Researcher: The target is a Brassicaceae reverse transcriptase zinc-binding domain-containing protein, possibly one domain of it: MGGPEEKRRQKGLGSSYLAAYSCEVGFWGLQISPLCCLCSQSVETRDHLILTCGFSSSIWNMVQARLRLQPVQFRVWESLLSWIKLSTASSPSIIRKLVAQATVCAIWKQRNNLLHNLQDIPPSIIFKNIDREIINSINARCHRRKFRSLMRLWIR

The starting minibinder has 66 residues: MSLAEKIKYSEKKIEKVFELLHKVSHSNDDNDDLLDLLEEYLKLKKKYMNEALDAKVKLYEEEKKQ

The predicted pose of the binder on its target:
């Protein structure tokens, strides 16, 4: 699995990633698992990893609580897509879209952190990172009245 | 394309979608355009995450058969 060095001597070049992916870490026989790395309880499907896993569900509960919503479980991706289009006075569609993007990104990054044997980050810390991202996104547009109203909804 | 190559390709695409989203989320663009792009980026992430994770399961099944 280690690729020939001469033709692909570039440090970690894209094509040699496949060789390193398979050979250097004993990864292939022991590290390939169909289970979700966040919970080790279910097959890692997109909907489980991002939506229904206990780890990810706890983060979705935190973001929904911040928006003053009764937490709902997103069972399939289509439920998330429907949710981001909803708009209420306390939780307009734009903040739901920003939150959904930040949360999906944060969960995917944590999944990749665990695959590379990096440190576990608990859901509460992931939420703090999401919180910072949302505040930064709103502040980047604070000159617009619509976005100033969003900050009051997010941080009250 | 091998299963390992499909995984790498799909994960590269997911990373690209995150980069585009970050750019759009912090831009001064019109609010309506942002809303449409956010939904489209979620659909793209759905697609490429499916491709990466499906390929991982297939790779595991092929190796288990040995």
């Amino acid at each position: 699995m280690g690729g020939p060095e001469e033709k692909r001597r570039q440090k970690g070049l894209g094509s040699s990633y496949l060789a390193a992916y398979s050979c250097e870490v004993g990864f292939w026989g022991l590290q390939i698992s169909p289970l979700c790395c966040l919970c080790s309880q279910s097959v890692e499907t997109r909907d489980h990893l991002i939506l229904t896993c206990g780890f990810s569900s706890s983060i979705w509960n935190m973001v929904q609580a911040r928006l003053r919503l009764q937490p709902v479980q997103f069972r399939v991706w289509e439920s998330l897509l429907s949710w981001i289009k909803l708009s209420t006075a306390s939780s307009p569609s734009i903040i739901r879209k920003l939150v959904a993007q930040a949360t999906v990104c944060a969960i995917w990054k944590q999944r990749n952190n665990l695959l590379h044997n990096l440190q576990d980050i608990p859901p509460s810390i992931i939420f703090k990172n999401i919180d910072r991202e949302i505040i930064n996104s709103i502040n980047a547009r604070c000159h617009r009245r619509k976005f100033r109203s969003l900050m009051r909804l997010w941080i009250r | 394309m091998s299963l390992a190559e499909k995984i790498k390709y799909s994960e590269k695409k997911i990373e690209k979608v995150f980069e585009l989203l970050h750019k759009v989320s912090h831009s001064n663009d019109d609010n309506d355009d942002l809303l449409d792009l956010l939904e489209e980026y979620l659909k793209l992430k759905k697609k490429y995450m499916n491709e990466a994770l499906d390929a991982k399961v297939k790779l595991y099944e092929e190796e288990k058969k040995q």

How does it sit?

Modeller: Its first helix lays Ile14 and Phe18 against target Trp108. The connecting loop hydrogen-bonds with target Arg141 and Arg144, and the second helix runs from target Phe147 past Leu81 and Arg46 to Ile32. All structures and outcomes here are computed estimates of the interface, untested by experiment.

Researcher: Binder Leu34 rests against target Arg141 and Phe147, and Tyr60 against target Ile32 and Pro34. What does Leu34→Asp/Tyr60→Phe do?

Modeller: It is predicted to be tolerated, so the template, our best design so far, stays. Asp34 forms a salt bridge with target Arg144, perhaps offsetting hydrogen bonds lost elsewhere. Phe60 keeps the ring contacts, suggesting the hydroxyl is dispensable.

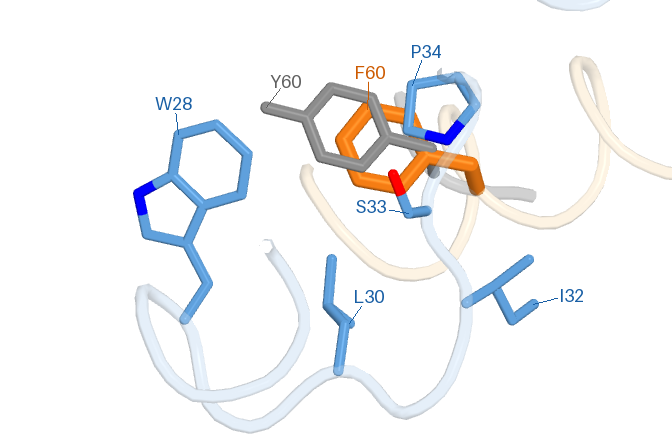
Tyr60→Phe beside target Ile32 and Pro34, with the old side chain gray, the new one orange and target residues blue. Throughout, dashed lines are the polar contacts of just the one model drawn; the description keeps to bonds found in a majority of the models.

Researcher: And Ala4→Gly/Lys56→Ile? Ala4 grazes target Leu18, while Lys56 pairs with target Glu44 and hydrogen-bonds to the target's Ser33 backbone.

Modeller: Predicted affinity falls sharply, leaving no reliable placement. Isoleucine cannot replace those polar contacts, and glycine may loosen the helix.

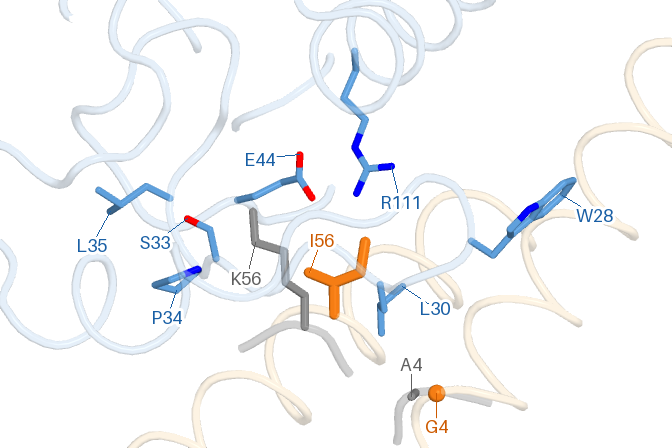
Lys56→Ile and Ala4→Gly, with target Ser33, Glu44 and Arg111.

Researcher: What about Phe18→Leu/Tyr41→Gln? Phe18 lies against target Cys105 and Trp108, and Tyr41 brushes target Gln101.

Modeller: This is a poorer predicted binder, with an uncertain pose. Leucine may cover the tryptophan less well than a ring does, though neither swap is isolated.

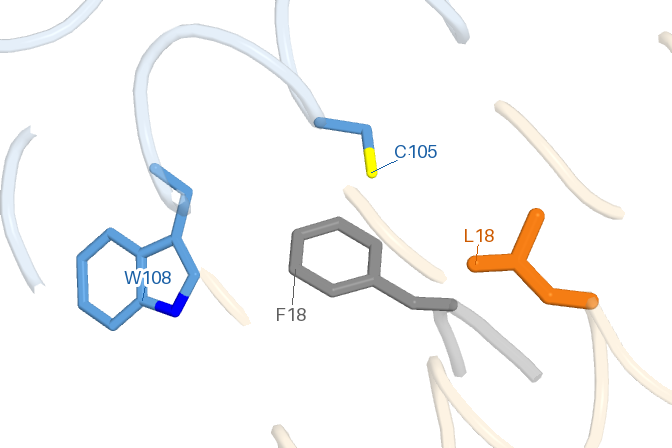
Phe18→Leu, overlaid on the template's pose, with target Cys105 and Trp108.

Researcher: Binder Lys43 touches target Leu81, and Leu53 nestles among target Glu44, Thr45, Arg46 and Trp108. How does Lys43→Phe/Leu53→Lys fare?

Modeller: It is predicted to be very damaging, and no dependable pose emerges. Burying a charge beside target Arg46 is a plausible cause.

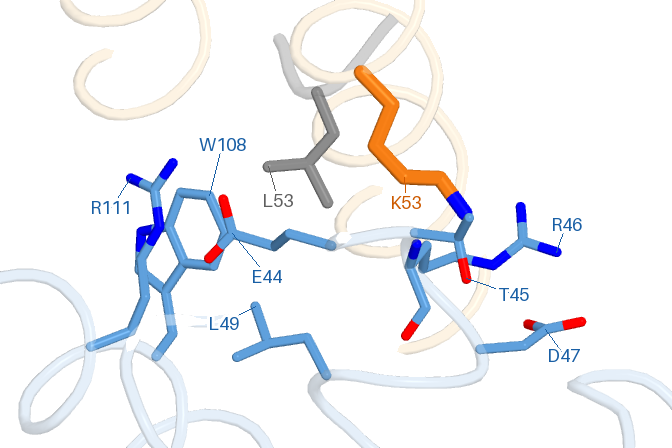
Leu53→Lys, overlaid on the template's pose, with target Glu44, Arg46 and Trp108.

Researcher: Tyr41→Gln/Lys56→Tyr changes the residues meeting target Gln101 and Glu44. What follows?

Modeller: Predicted affinity falls, and the placement is unclear. Tyrosine cannot keep the salt bridge, but Gln41, present in another poorer variant, could also contribute.

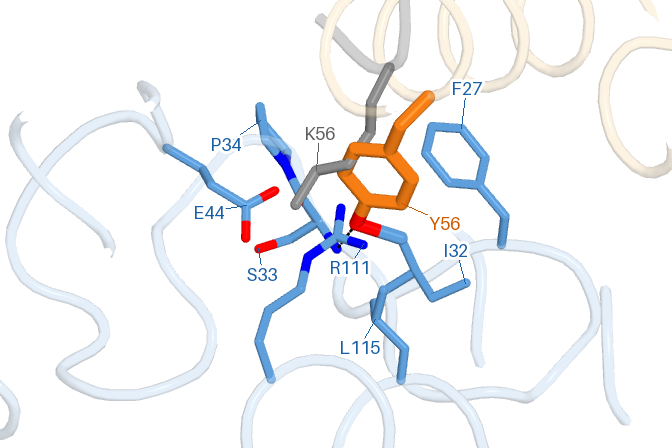
Lys56→Tyr, with target Ser33, Glu44 and Arg111.

Researcher: In the binder's loop, Asn28 makes a backbone hydrogen bond with target Arg144, which Asn31 skims. What of Asn28→Trp/Asn31→Tyr?

Modeller: It is predicted to impair binding severely, with no trustworthy pose. Asparagine readily adopts turn geometries that bulky aromatics may resist.

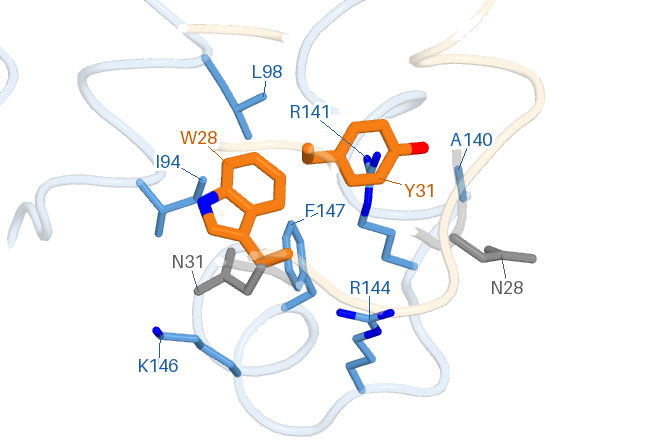
Asn28→Trp/Asn31→Tyr, overlaid on the template's pose, with target Arg141, Arg144 and Phe147.

Researcher: And Leu53→Asp/Lys56→Tyr, where both original residues contact target Glu44?

Modeller: This is a far poorer predicted binder, without a settled pose. Aspartate would remove nonpolar cover from target Trp108 and bring a like charge near Glu44. Both charges at position 53 accompany large losses, though always alongside another swap.

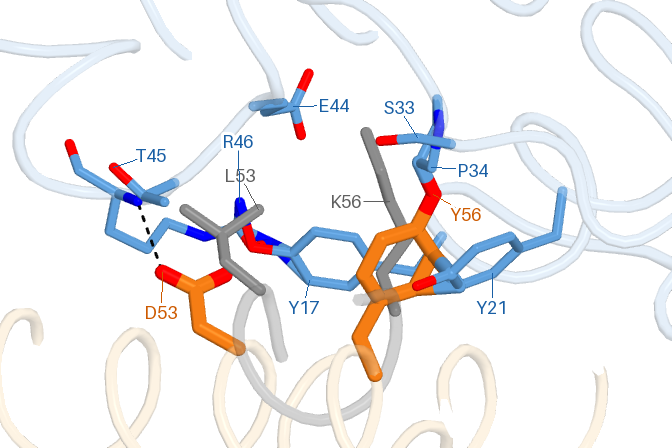
Lys56→Tyr and Leu53→Asp, with target Glu44, Thr45 and Arg46.

Researcher: Binder Lys8 lightly touches target Tyr17 and Leu18, as Glu63 does target Ile32. What does Lys8→Trp/Glu63→Arg give?

Modeller: Predicted affinity is about level, and the template stays. Trp8 finds no lasting partner, while Arg63 hydrogen-bonds to the target's Val25 backbone, perhaps too peripherally to matter.

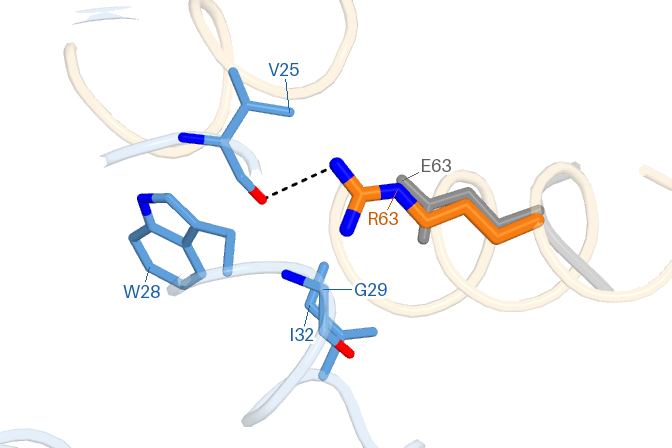
Glu63→Arg, with target Val25, Trp28 and Ile32.

Researcher: How about Asn50→Lys/Glu63→Ile? Asn50 hydrogen-bonds to target Arg46, and Glu63 has that faint contact with target Ile32.

Modeller: Predicted affinity rises greatly, and this becomes the template. Lys50 lies against target Arg46, while Ile63 grazes target Leu18. Binder Leu42 gains contacts with target Trp77 and Leu80, and binder Lys46 trades a close like-charge approach to target Arg46 for a backbone hydrogen bond. Better seating may explain more than either new side chain's contacts.

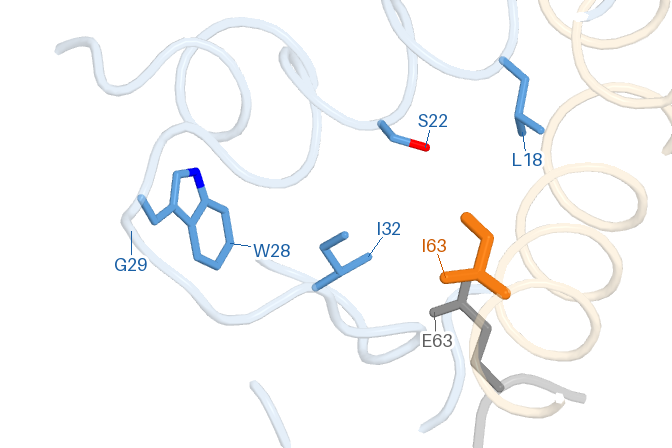
Glu63→Ile, with target Leu18, Trp28 and Ile32.

Researcher: Here binder Asp32 forms salt bridges with target Arg144 and Lys146, and Leu59 meets target Tyr21. What about Asp32→Gly/Leu59→Phe?

Modeller: It is predicted to be highly damaging, and the pose is unresolved. Glycine forfeits the charge pairing and may fray the helix, while phenylalanine could crowd the tyrosine.

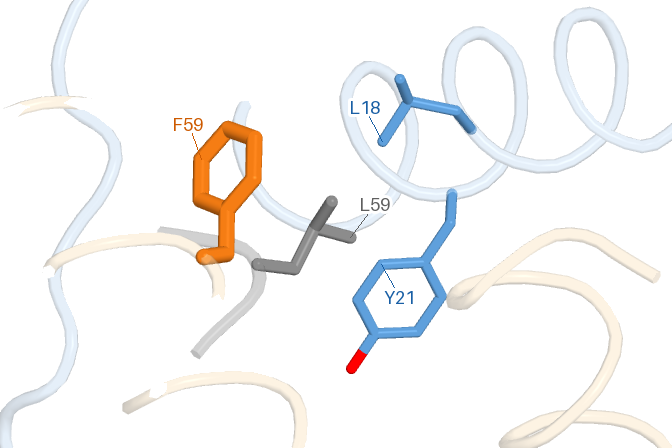
Leu59→Phe, overlaid on the template's pose, with target Leu18 and Tyr21.

Researcher: And Lys13→Arg/Lys46→Leu? Lys13 has no regular partner, while Lys46 touches target Arg46 and Trp77 and pairs with target Glu78.

Modeller: The pair is predicted to be tolerated but is not carried forward. Arg13 stays unengaged, and Leu46 keeps the packing and backbone bond with target Arg46, so the salt bridge seems dispensable.

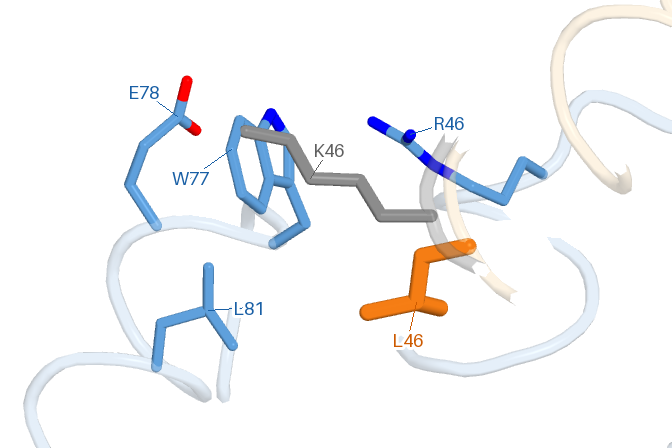
Lys46→Leu, with target Arg46, Trp77 and Glu78.

Researcher: Binder Asn28 now lacks a stable contact, while Asn31 has a backbone hydrogen bond with target Arg144. What does Asn28→Met/Asn31→Leu do?

Modeller: Predicted affinity falls steeply. The binder adopts a different pose, and neither new residue holds the target. Again, the asparagines may be shaping the loop.

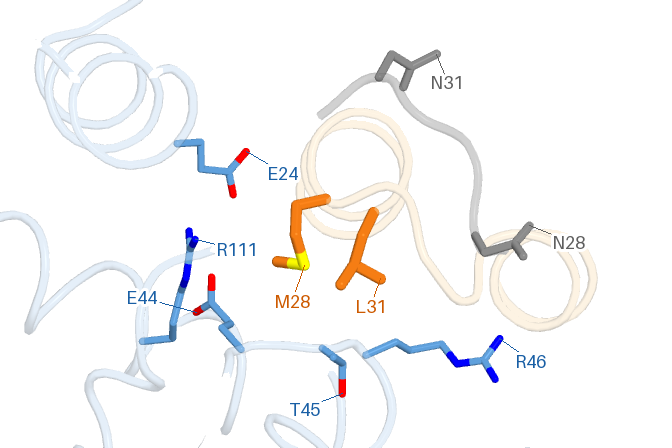
Asn28→Met/Asn31→Leu, with the template overlaid on the variant's pose, and target Glu44, Arg46 and Arg111.

Researcher: Binder Glu15 just reaches target Trp108 and Asn112, and Val57 skims target Pro34, Val43 and Glu44. How does Glu15→His/Val57→Leu fare?

Modeller: It is predicted to be advantageous and becomes the template. His15 settles against target Tyr21, and Leu57 against target Val43. A ring and a longer nonpolar chain probably pack more fully, though their shares cannot be separated.

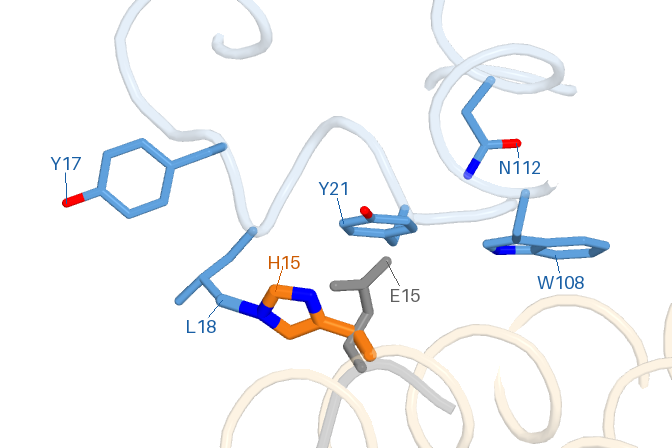
Glu15→His, with target Tyr21, Trp108 and Asn112.

Researcher: What of Leu21→Asn/Lys50→Tyr? The old residues lean on target Gln101 and Arg46, respectively.

Modeller: This is a much poorer predicted binder, and its pose shifts. Tyr50 still meets target Arg46, but Asn21 only brushes target Gln101 and Cys105, and binder Lys46 loses its backbone bond. Asparagine may weaken the helix, or tyrosine's bulk may displace the binder.

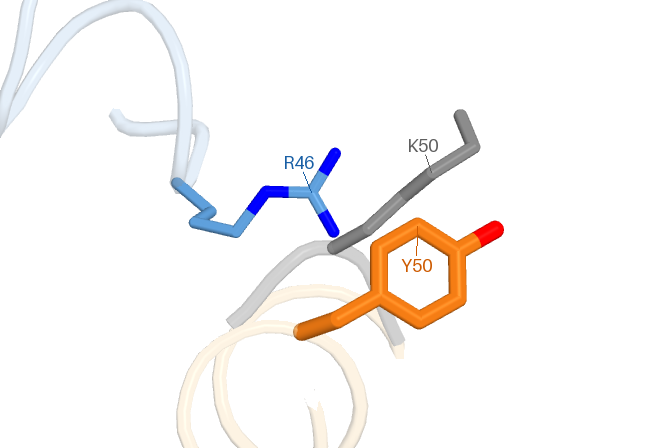
Lys50→Tyr beside target Arg46.

Researcher: And Phe18→Tyr/Tyr60→Glu? Phe18 covers target Cys105 and Trp108, and Tyr60 covers target Ile32 and Pro34.

Modeller: It is predicted to impair binding greatly, with no convincing placement. A buried hydroxyl at position 18 could be costly, as could a charge facing the nonpolar patch at position 60.

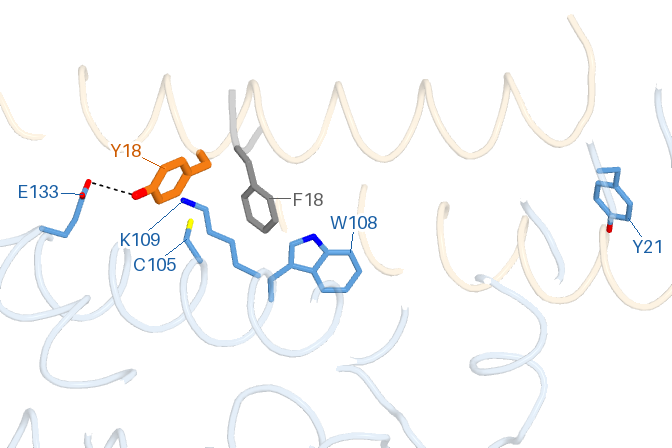
Phe18→Tyr, with target Cys105, Trp108 and Lys109.

Researcher: Binder Ala4 now has no consistent contact, and Leu21 touches target Gln101. What about Ala4→Leu/Leu21→Ala?

Modeller: This is a better predicted binder and the new template. Leu4 reaches target Ala20 and Tyr21, Ala21 retains target Gln101, and binder Phe18 adds target Val104. The extra nonpolar contact may help, and alanine, unlike asparagine, favors a helix.

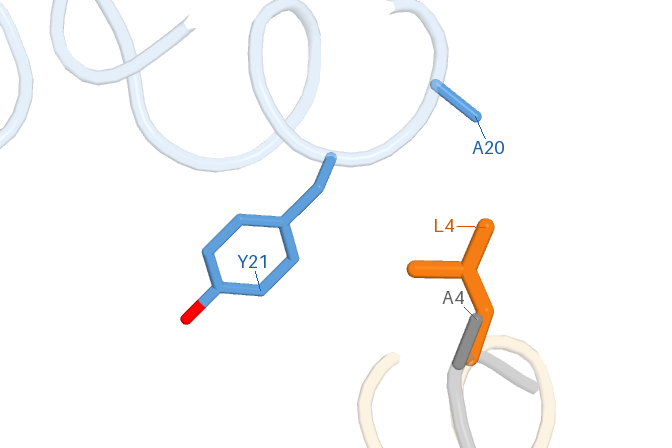
Ala4→Leu beside target Ala20 and Tyr21.

Researcher: And Ser25→Ala/Leu38→Ile? Ser25 makes a backbone hydrogen bond with target Arg141, and Leu38 sits against target Lys97 and Leu98.

Modeller: Predicted affinity is essentially unchanged, so the template stays. Ala25 makes its backbone bond with target Ser137, Ile38 meets target Lys97 and Gln101, and binder His15 loses a hydrogen bond to target Trp108. The exchanges apparently balance.

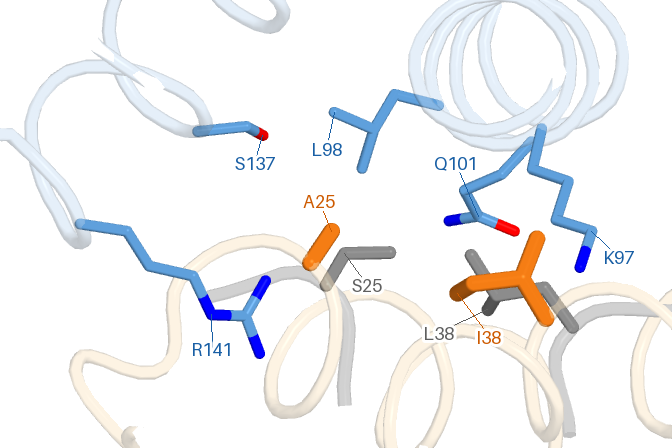
Leu38→Ile and Ser25→Ala, with target Lys97, Gln101, Ser137 and Arg141.

Researcher: Which design is best overall?

Modeller: The one carrying Ala4→Leu/Glu15→His/Leu21→Ala/Asn50→Lys/Val57→Leu/Glu63→Ile, a far better predicted binder than the start, with a confidently modelled interface: MSLLEKIKYSEKKIHKVFELAHKVSHSNDDNDDLLDLLEEYLKLKKKYMKEALDAKLKLYEEIKKQ

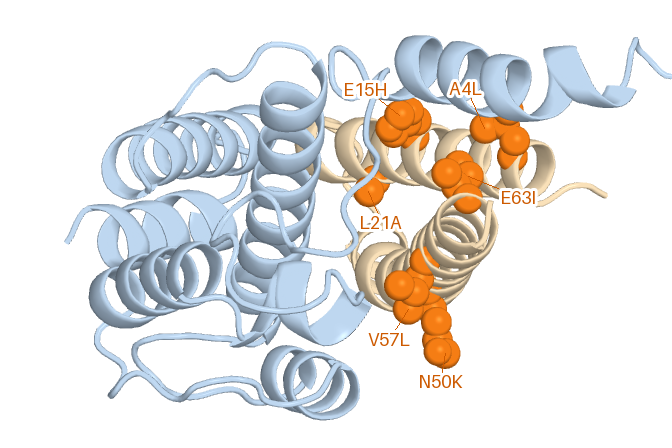
The final complex, with the target pale blue, the binder pale orange and side chains that differ from the start as orange spheres.

Researcher: What does this target want from a binder?

Modeller: The predictions favor nonpolar cover for target Trp108 from binder Ile14, Phe18, Met49 and Leu53. Around that center they favor leucines at binder positions 4, 42 and 57, an aromatic ring at 60 and a helix-friendly residue at 21, with His15, Lys50 and Ile63 retained. Charges should complement the target's: binder Asp32 faces target Arg144 and Lys146, and binder Lys56 faces target Glu44. Binder positions 8, 13, 25, 34, 38 and 46 appear more permissive.

In the binder, the predictions disfavor a charge at 53, replacing Phe18 or Lys56, glycine in the helices and large hydrophobic replacements for the loop asparagines. Because the swaps come in pairs, each single-position preference remains an inference.